# Substitutions in a nanobody against an Azorhizobium DUF4412 protein

The target, a DUF4412 domain-containing protein from Azorhizobium (possibly one domain of it): MSIRTGLLAVTTLAAGLGAAAADPLPYPSADFALKAVLRDGGSLDLAYADGRMRLELLPKSSPTLIVGIADLKSGKVALMVPSMPKMAMQTDLPPSFSFAALTGSGTKTGTDTVAGEACDLWKIDPVPSQTTAGPTTACITADGIALRTHVEIQGKPQLVYEATALTRGPQDPRQFMVPHGVQTVKLPKSAVAAVPGLNLLAAPSAP

The starting nanobody (VHH): DVQLVESGGGLVQPGGSLRLSCAASESFLRGHSMAWYRQGPGEQRELVAVITATGKTYYADSVKGRFTISRDNAKNMVYLLMSNLRPEDTAVYYCNRLFSGPWGQGTQVTVSS

The two are predicted to dock like this:
């Protein structure tokens, strides 16, 4: 006799329709420079080439200009300040480092325009093995440039930075090197908390 | 590929003044911190003055109160006004982005009677 239960078995195919796949975040494939405003109203200049990054940070809350040269492949950063012009302080990038070139996975949630550039809004999946939260949302261009990032503090999104200008193109490779005559000093783990400006590379902390 | 040129050096007497100029391309200068360095005879290059993209300035102790760094973003220029010059200010002066290379030829400043 007629079997109506076969049509109900077809409806179980809908279970696959509700699964949102986590996708890898786009990562920069080409060189660029950007300018941005920090959460405190200070300024950031950033250059990127092939996994290397130069950051110039001028926080509004501090009179100190900080220059960072980061190697994203090794997870190291060299910090320089004008008041100590012969020394670069090498340390680890903070686990919550949230500038321009993001790794991880997430889900697209929309689109926006930042610095005149179209970008996709991403909700970023937490990394279960990390005890320190990284970025939770970002606006990322199709070619992998994160123009704006947020972290979550007490359930609220908090801005890390927002780009005001983007320039694609080759970057002078010498800006990613500690200059001749500047001595690199590796900092012990116990001294990292005292490094001026390192907390600016991390996500904002709770008050 | 030349992105900057230093000029304005010369011979001056102690107590004299000079203004150094740094002409750079818009892409090299605009939005970046710029610095003057100097290298005296037999000495290492040292940082002399910094001006940030927003116009904040920093000076080496040896030149504070005598030297003034400035920038004109519309003309793509950075300047170093040197006053009350001393024999120990004798050096080749270089302009660059802060903590960056490569170096230009520089401009010679000689302070002698």
């Amino acid at each position: 006799m007629s079997i109506r239960t076969g049509l109900l078995a077809v409806t179980t195919l809908a279970a696959g329709l509700g699964a949102a796949a986590a996708d890898p975040l786009p990562y920069p494939s080409a060189d660029f420079a950007l300018k941005a405003v920090l959460r405190d109203g200070g300024s950031l200049d950033l250059a990127y080439a092939d996994g290397r990054m130069r950051l110039e940070l001028l926080p509004k809350s501090s009179p100190t200009l900080i220059v960072g040269i980061a190697d994203l492949k090794s997870g190291k950063v060299a910090l320089m300040v004008p008041s100590m012009p012969k020394m670069a302080m090498q340390t680890d990038l903070p686990p919550s480092f949230s500038f321009a070139a993001l790794t991880g996975s997430g889900t697209k949630t929309g689109t926006d325009t930042v610095a005149g550039e179209a970008c996709d809004l991403w909700k970023i999946d937490p990394v279960p093995s990390q005890t320190t939260a990284g970025p939770t949302t970002a606006c990322i261009t199709a070619d992998g440039i994160a123009l704006r990032t947020h972290v979550e503090i007490q359930g609220k999104p908090q801005l890390v930075y927002e780009a005001t200008a983007l320039t694609r193109g080759p970057q002078d490779p010498r800006q990613f090197m500690v200059p001749h005559g500047v001595q690199t000093v590796k900092l012990p783990k116990s001294a990292v908390a005292a490094v001026p400006g390192l907390n600016l590379l991390a996500a904002p902390s709770a008050p | 590929d030349v992105q900057l040129v230093e000029s304005g050096g010369g011979l001056v007497q102690p107590g004299g003044s000079l203004r150094l100029s740094c002409a750079a391309s818009e892409s090299f200068l605009r939005g970046h911190s710029m610095a003057w360095y100097r290298q005296g005879p037999g000495e290492q290059r040292e940082l002399v003055a910094v001006i940030t993209a927003t116009g904040k300035t920093y000076y080496a102790d040896s030149v504070k109160g005598r030297f003034t760094i400035s920038r004109d973003n519309a003309k793509n220029m950075v300047y170093l006004l040197m006053s009350n010059l001393r024999p120990e200010d004798t050096a080749v002066y270089y302009c660059n982005r802060l903590f960056s290379g490569p170096w230009g030829q520089g401009t010679q400043v000689t302070v002698s009677s």

The site lies largely on the target's strands, where hydrophobic L58, L65, V67, I69 and M80 accompany charged D45, R54 and E56. Loops bearing P82, D172 and P179 and a helical stretch with R174 and Q175 complete it. Numbering is sequential along each chain, without an antibody scheme.

All structures and binding changes here are computed, and none is measured experimentally. Each mutant is compared with the parent sequence, the best design up to that point.

## Mutant 1: V50F+F99W

V50F in CDR2 and F99W in CDR3 are together predicted to be harmful. Both enlarge a hydrophobic side chain, but neither the start nor the mutant can be placed reliably on the target, so contacts offer no explanation. The starting nanobody remains the parent sequence.

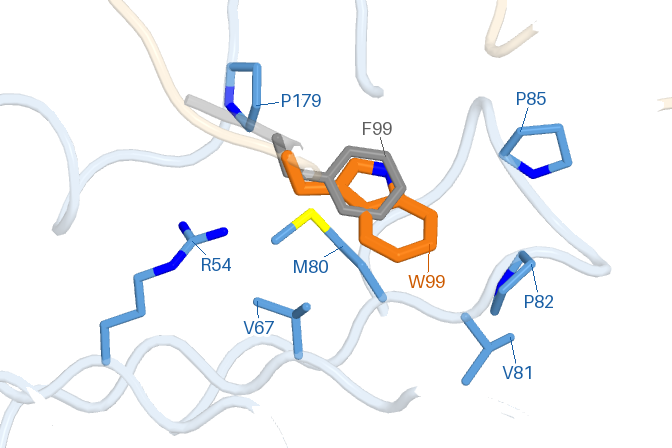
F99W near target R54, V67, M80 and P179, with the old side chain in gray, the new one in orange and target residues in blue. Dashes in these pictures mark polar contacts in a single prediction; the text follows the consensus of the predictions, so the two can differ.

## Mutant 2: Y58F+L98F

With Y58F in CDR2 and L98F in CDR3, predicted binding is much stronger. A well-defined complex appears where there was none. Binder F58 rests against target L65 and P82. Binder F98 lies over target L65, V67, M80, V81 and P82, and forms a backbone hydrogen bond to target R54.

Removing a hydroxyl at 58 and adding a flat ring at 98 both plausibly suit this nonpolar patch, though their effects cannot be separated. Both are carried forward.

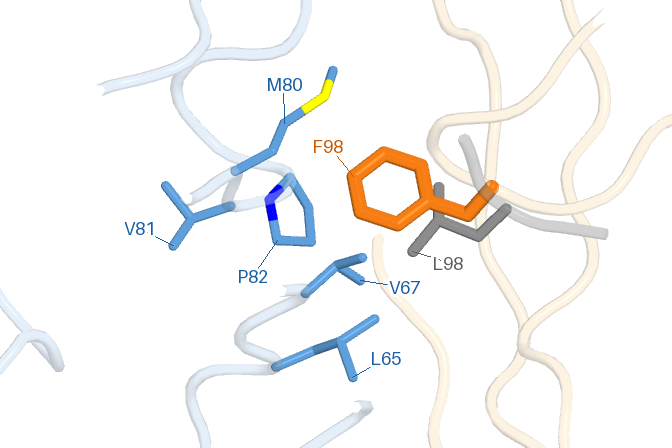
L98F beside target L65, V67, M80, V81 and P82.

## Mutant 3: H32N+A53P

Predicted affinity is higher with H32N in CDR1 and A53P in CDR2. Binder H32 leaned against target R54 and hydrogen-bonded to target Q175, whereas N32 hydrogen-bonds to both. Binder A53 grazed target D45, and P53 also brushes target K35 and E56. Elsewhere, binder R97 gains contact with target Q175 but comes near the like charge of target R174.

A compact amide may fit these polar neighbors better than a ring, but neither substitution is tested alone. The pair joins the parent sequence.

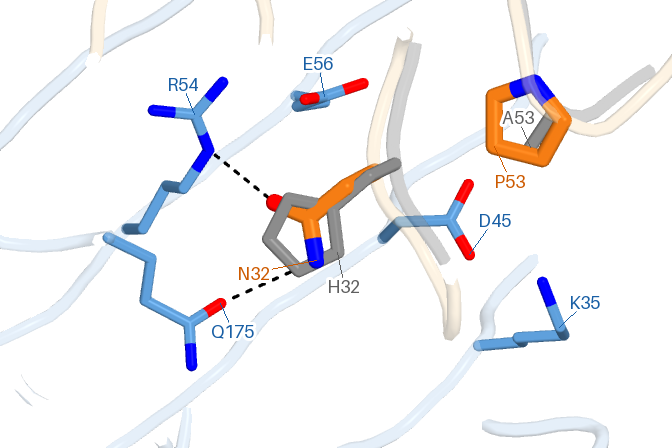
H32N+A53P with target K35, D45, R54, E56 and Q175.

## Mutant 4: K56D+F99M

K56D in CDR2 with F99M in CDR3 is predicted to be very harmful. Binder position 56 touches target L58 before and after its charge reverses. Binder F99 sat among target V67, I69, A78, M80, A88, V178 and P179, with a backbone hydrogen bond to target R54. M99 loses that bond and meets only target M80, P85, P179 and V182. Binder F58 also leaves target T64.

A flexible chain may fill this hydrophobic pocket less well than a ring, although K56D could share the blame. Neither is kept.

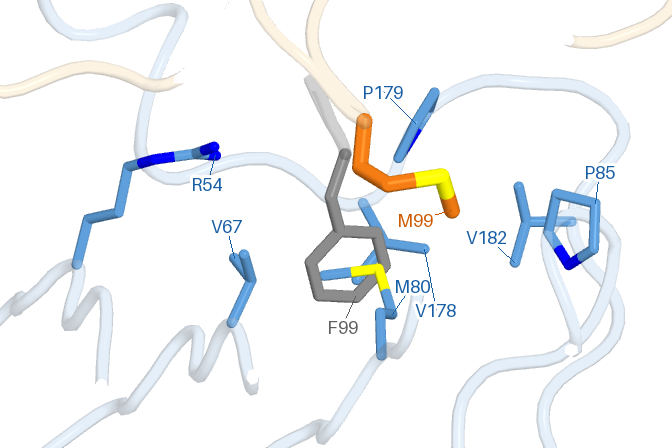
F99M among target R54, V67, M80, P85, V178, P179 and V182.

## Mutant 5: N32Y+T52M

Combining N32Y with T52M in CDR2 makes predicted binding much weaker. In the parent sequence, N32 hydrogen-bonds to target R54 and Q175, and T52 lies against target L65. Both replacements are larger and could crowd the interface, but the mutant has no dependable placement in which to check this. The parent sequence stands.

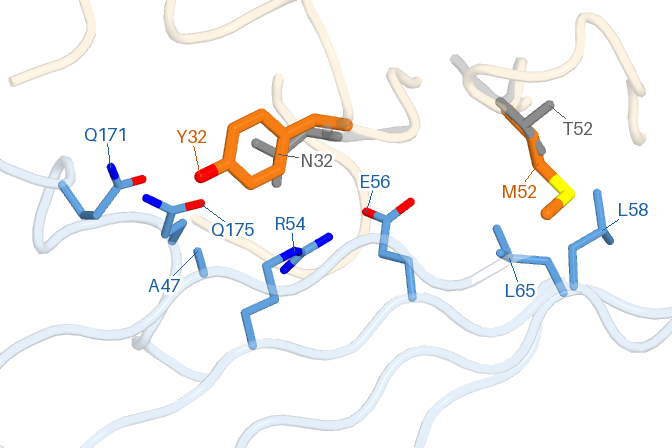
N32Y+T52M laid onto the parent's pose, near target R54, E56, L58, L65 and Q175.

## Mutant 6: F58W+S100D

Predicted affinity is far lower for F58W paired with S100D in CDR3. Binder F58 had contacted target T64, L65 and P82, while S100 hydrogen-bonded to the backbone of target R174. The mutant's binding mode is uncertain. Tryptophan may be too bulky, or aspartate may fail to replace serine's hydroxyl, which can donate a hydrogen bond. Both are discarded.

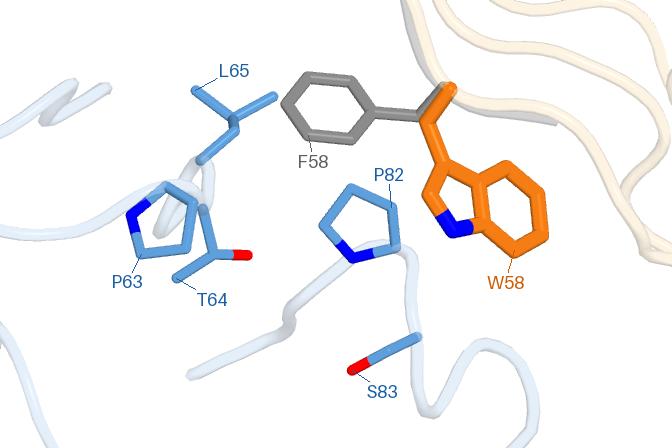
F58W laid onto the parent's pose, beside target P63, T64, L65, P82 and S83.

## Mutant 7: F98V+F99N

F98V+F99N is predicted to be severely harmful, and the parent sequence is retained. The two CDR3 rings had covered the target's hydrophobic surface from L65 and V67 across M80 to P179. With a small valine and a polar asparagine in their place, no reliable complex emerges, probably because too little nonpolar surface remains to bury.

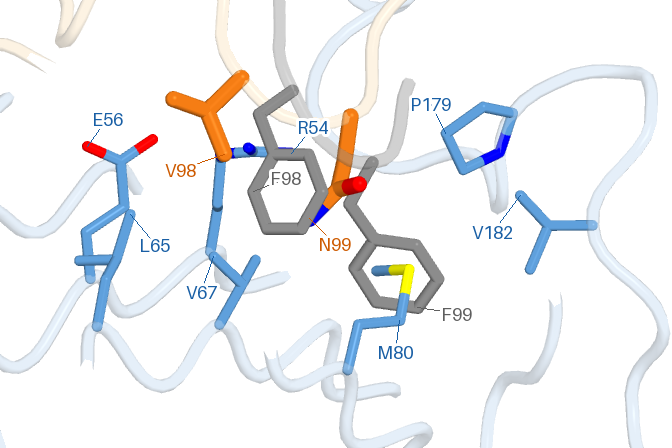
F98V+F99N with target R54, L65, V67, M80 and P179.

## Mutant 8: N32Y+K56W

For N32Y+K56W, predicted binding is weaker. Binder Y32 keeps the hydrogen bond to target Q175 but merely rests against target R54, much as histidine did. Binder W56 extends beyond target L58 to P63, T64 and L65. Meanwhile, binder F58 trades target T64 and L65 for S83, and binder S100 loses its bond to target R174.

The tryptophan seems to take over surface that F58 already covered, so added contacts at one position can come at a cost elsewhere. The pair is dropped.

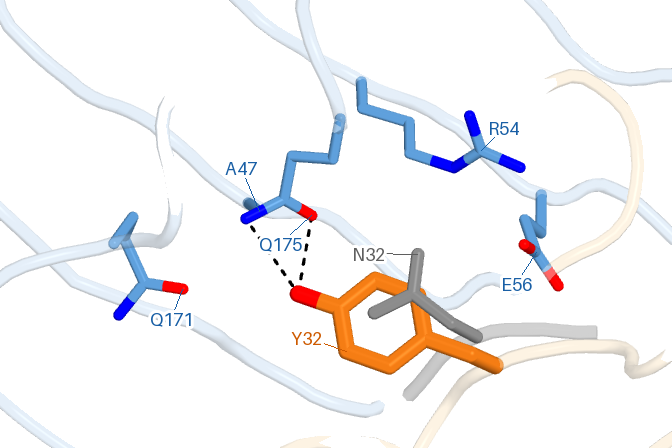
N32Y near target A47, R54, E56, Q171 and Q175.

## Mutant 9: R30D+F98W

R30D in CDR1 together with F98W gives much lower predicted affinity. Binder R30 had touched target T167, and F98 had occupied the patch around target V67 and M80. The mutant cannot be positioned with confidence, leaving open whether the reversed charge, the larger ring or both are responsible. Neither is adopted.

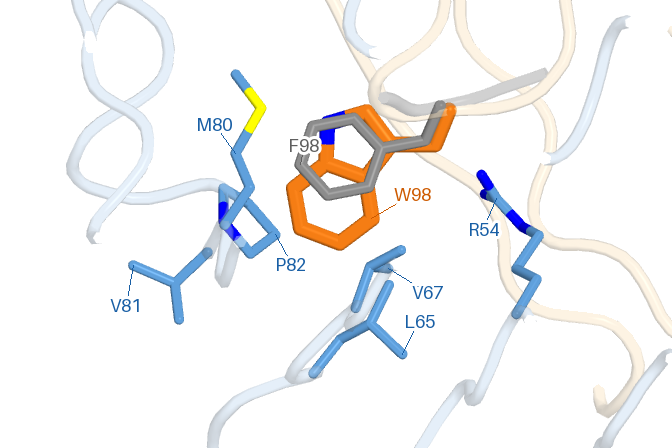
F98W laid onto the parent's pose, among target R54, L65, V67, M80, V81 and P82.

## Mutant 10: P53V

P53V alone is predicted to be helpful. Proline brushed target K35, D45 and E56, while valine only grazes D45, and binder K56 loosens its contact with target L58. These contacts do not explain the gain. Perhaps CDR2 settles better without proline's backbone constraint. V53 enters the parent sequence.

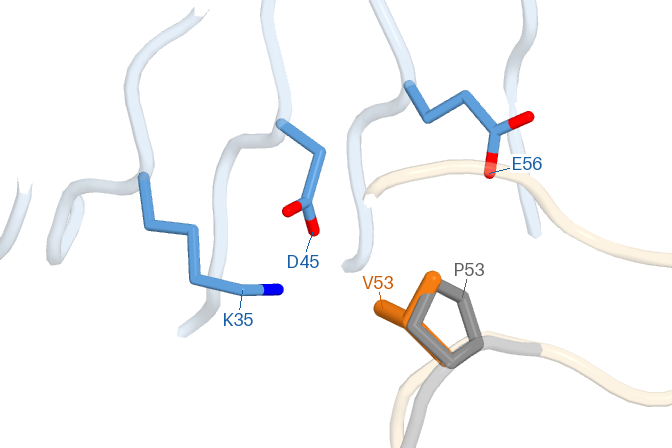
P53V beside target K35, D45 and E56.

## Mutant 11: T54D

T54D in CDR2 is predicted to be harmless, leaving binding about the same. Binder T54 lay against target L58, whereas D54 only skims target K35, S43 and L58. Binder V50 gains contact with target P82, and binder K56 returns to target L58, which may compensate. With no clear gain, threonine stays.

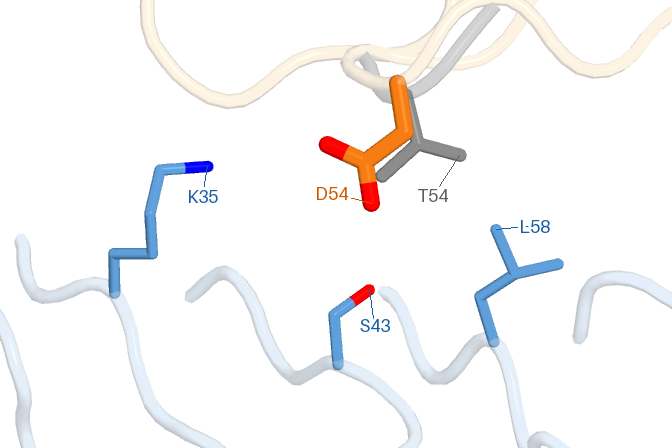
T54D near target K35, S43 and L58.

## Mutant 12: T54D+F99M

Predicted binding is weaker with T54D+F99M. Binder D54 lightly touches target S43 and L58. M99 preserves the backbone hydrogen bond to target R54, but its hydrophobic contact shrinks to target M80. Since T54D alone was neutral, methionine is the likelier cause. The parent sequence is unchanged.

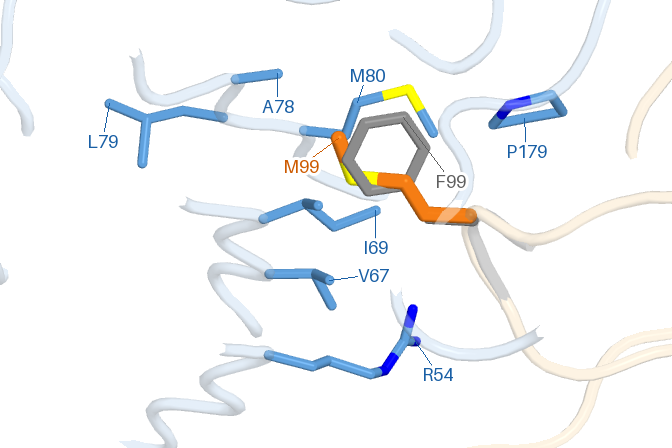
F99M with target R54, V67, I69, A78, L79, M80 and P179.

## Mutant 13: F99M

By itself, F99M lowers predicted affinity and is set aside. The backbone bond to target R54 survives, but M99 reaches only target M80 and V182, and binder F98 loses contact with target M80. This isolates the cost of the substitution and suggests that the ring both fills its pocket and supports its neighbor.

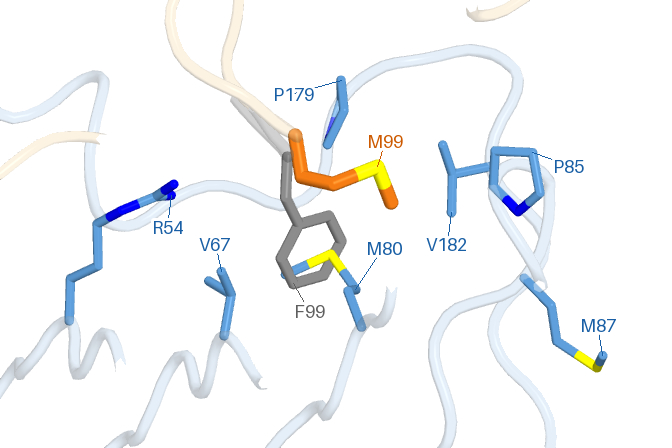
F99M near target R54, V67, M80, P85, M87, P179 and V182.

## Mutant 14: S100G

S100G is predicted to be highly harmful. Serine's hydrogen bond to the backbone of target R174 disappears, glycine only brushes target P179, and binder R97 loses its packing against target D172. The small hydroxyl probably anchors CDR3, and glycine's flexibility may add to the loss. Serine is kept.

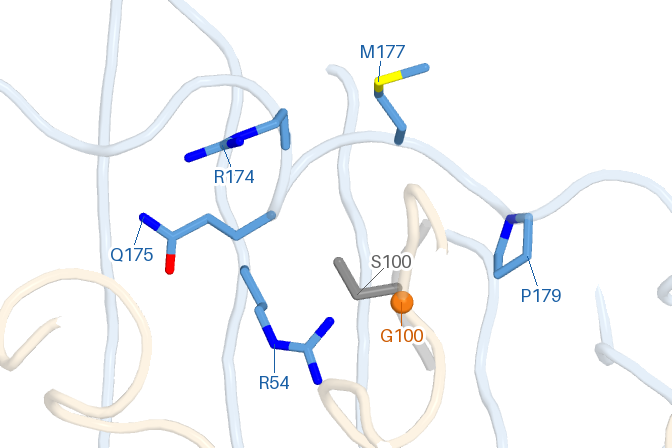
S100G among target R54, R174, Q175, M177 and P179.

## Mutant 15: K56D+F99M

On the parent sequence that now carries V53, K56D+F99M gives weaker predicted binding. Binder K56 skimmed target L58, S62 and P63, and D56 skims only L58. M99 keeps the backbone bond to target R54 and contacts target V67, I69, A78, L79 and M80, but misses A88, V178 and P179. Methionine's contacts vary between mutants, yet it never spans the whole pocket as phenylalanine does. The pair is not retained.

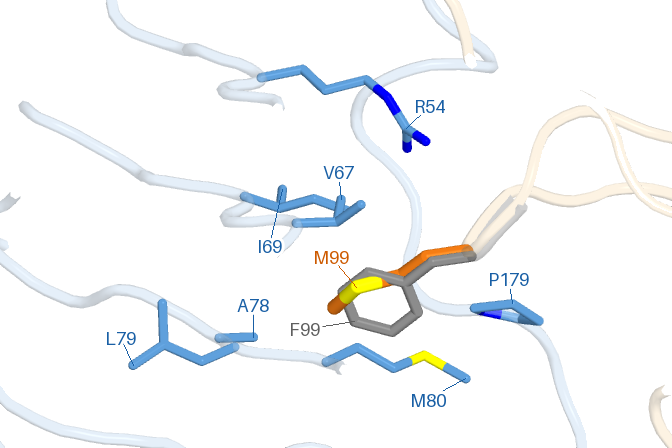
F99M beside target R54, V67, I69, A78, L79, M80 and P179.

## The resulting design

The best design is mutant 10, which differs from the start by H32N+A53V+Y58F+L98F. Its predicted binding is far stronger, and its interface is modelled with confidence.

Its sequence: DVQLVESGGGLVQPGGSLRLSCAASESFLRGNSMAWYRQGPGEQRELVAVITVTGKTFYADSVKGRFTISRDNAKNMVYLLMSNLRPEDTAVYYCNRFFSGPWGQGTQVTVSS

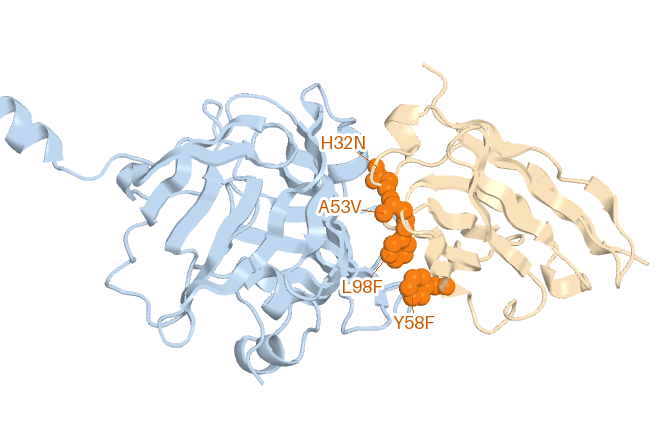
The whole final complex, with the target in pale blue, the binder in pale orange and side chains that differ from the start as orange spheres.

## What this target wants from a binder

The predictions favor an aromatic core. Binder F98 and F99 cover the hydrophobic surface around target V67 and M80, and both make backbone hydrogen bonds to target R54. Binder F58 extends this core over target T64, L65 and P82, with binder T52 and T54 against target L58 and framework L47 against target P85.

Around the core, the predictions favor small polar side chains, with binder S100 bonded to the backbone of target R174 and N32 to target R54. Binder S33 hydrogen-bonds to target E56, and R97 forms a salt bridge with target D172, though neither was varied. At binder position 53 valine is preferred to proline, and position 54 tolerates aspartate.

The clearest things to avoid are methionine at binder position 99 and glycine at 100, each predicted to be harmful alone. Tryptophan at 56, 58, 98 or 99, tyrosine at 32 and removal of both CDR3 phenylalanines are also disfavored, but that evidence comes only from paired substitutions.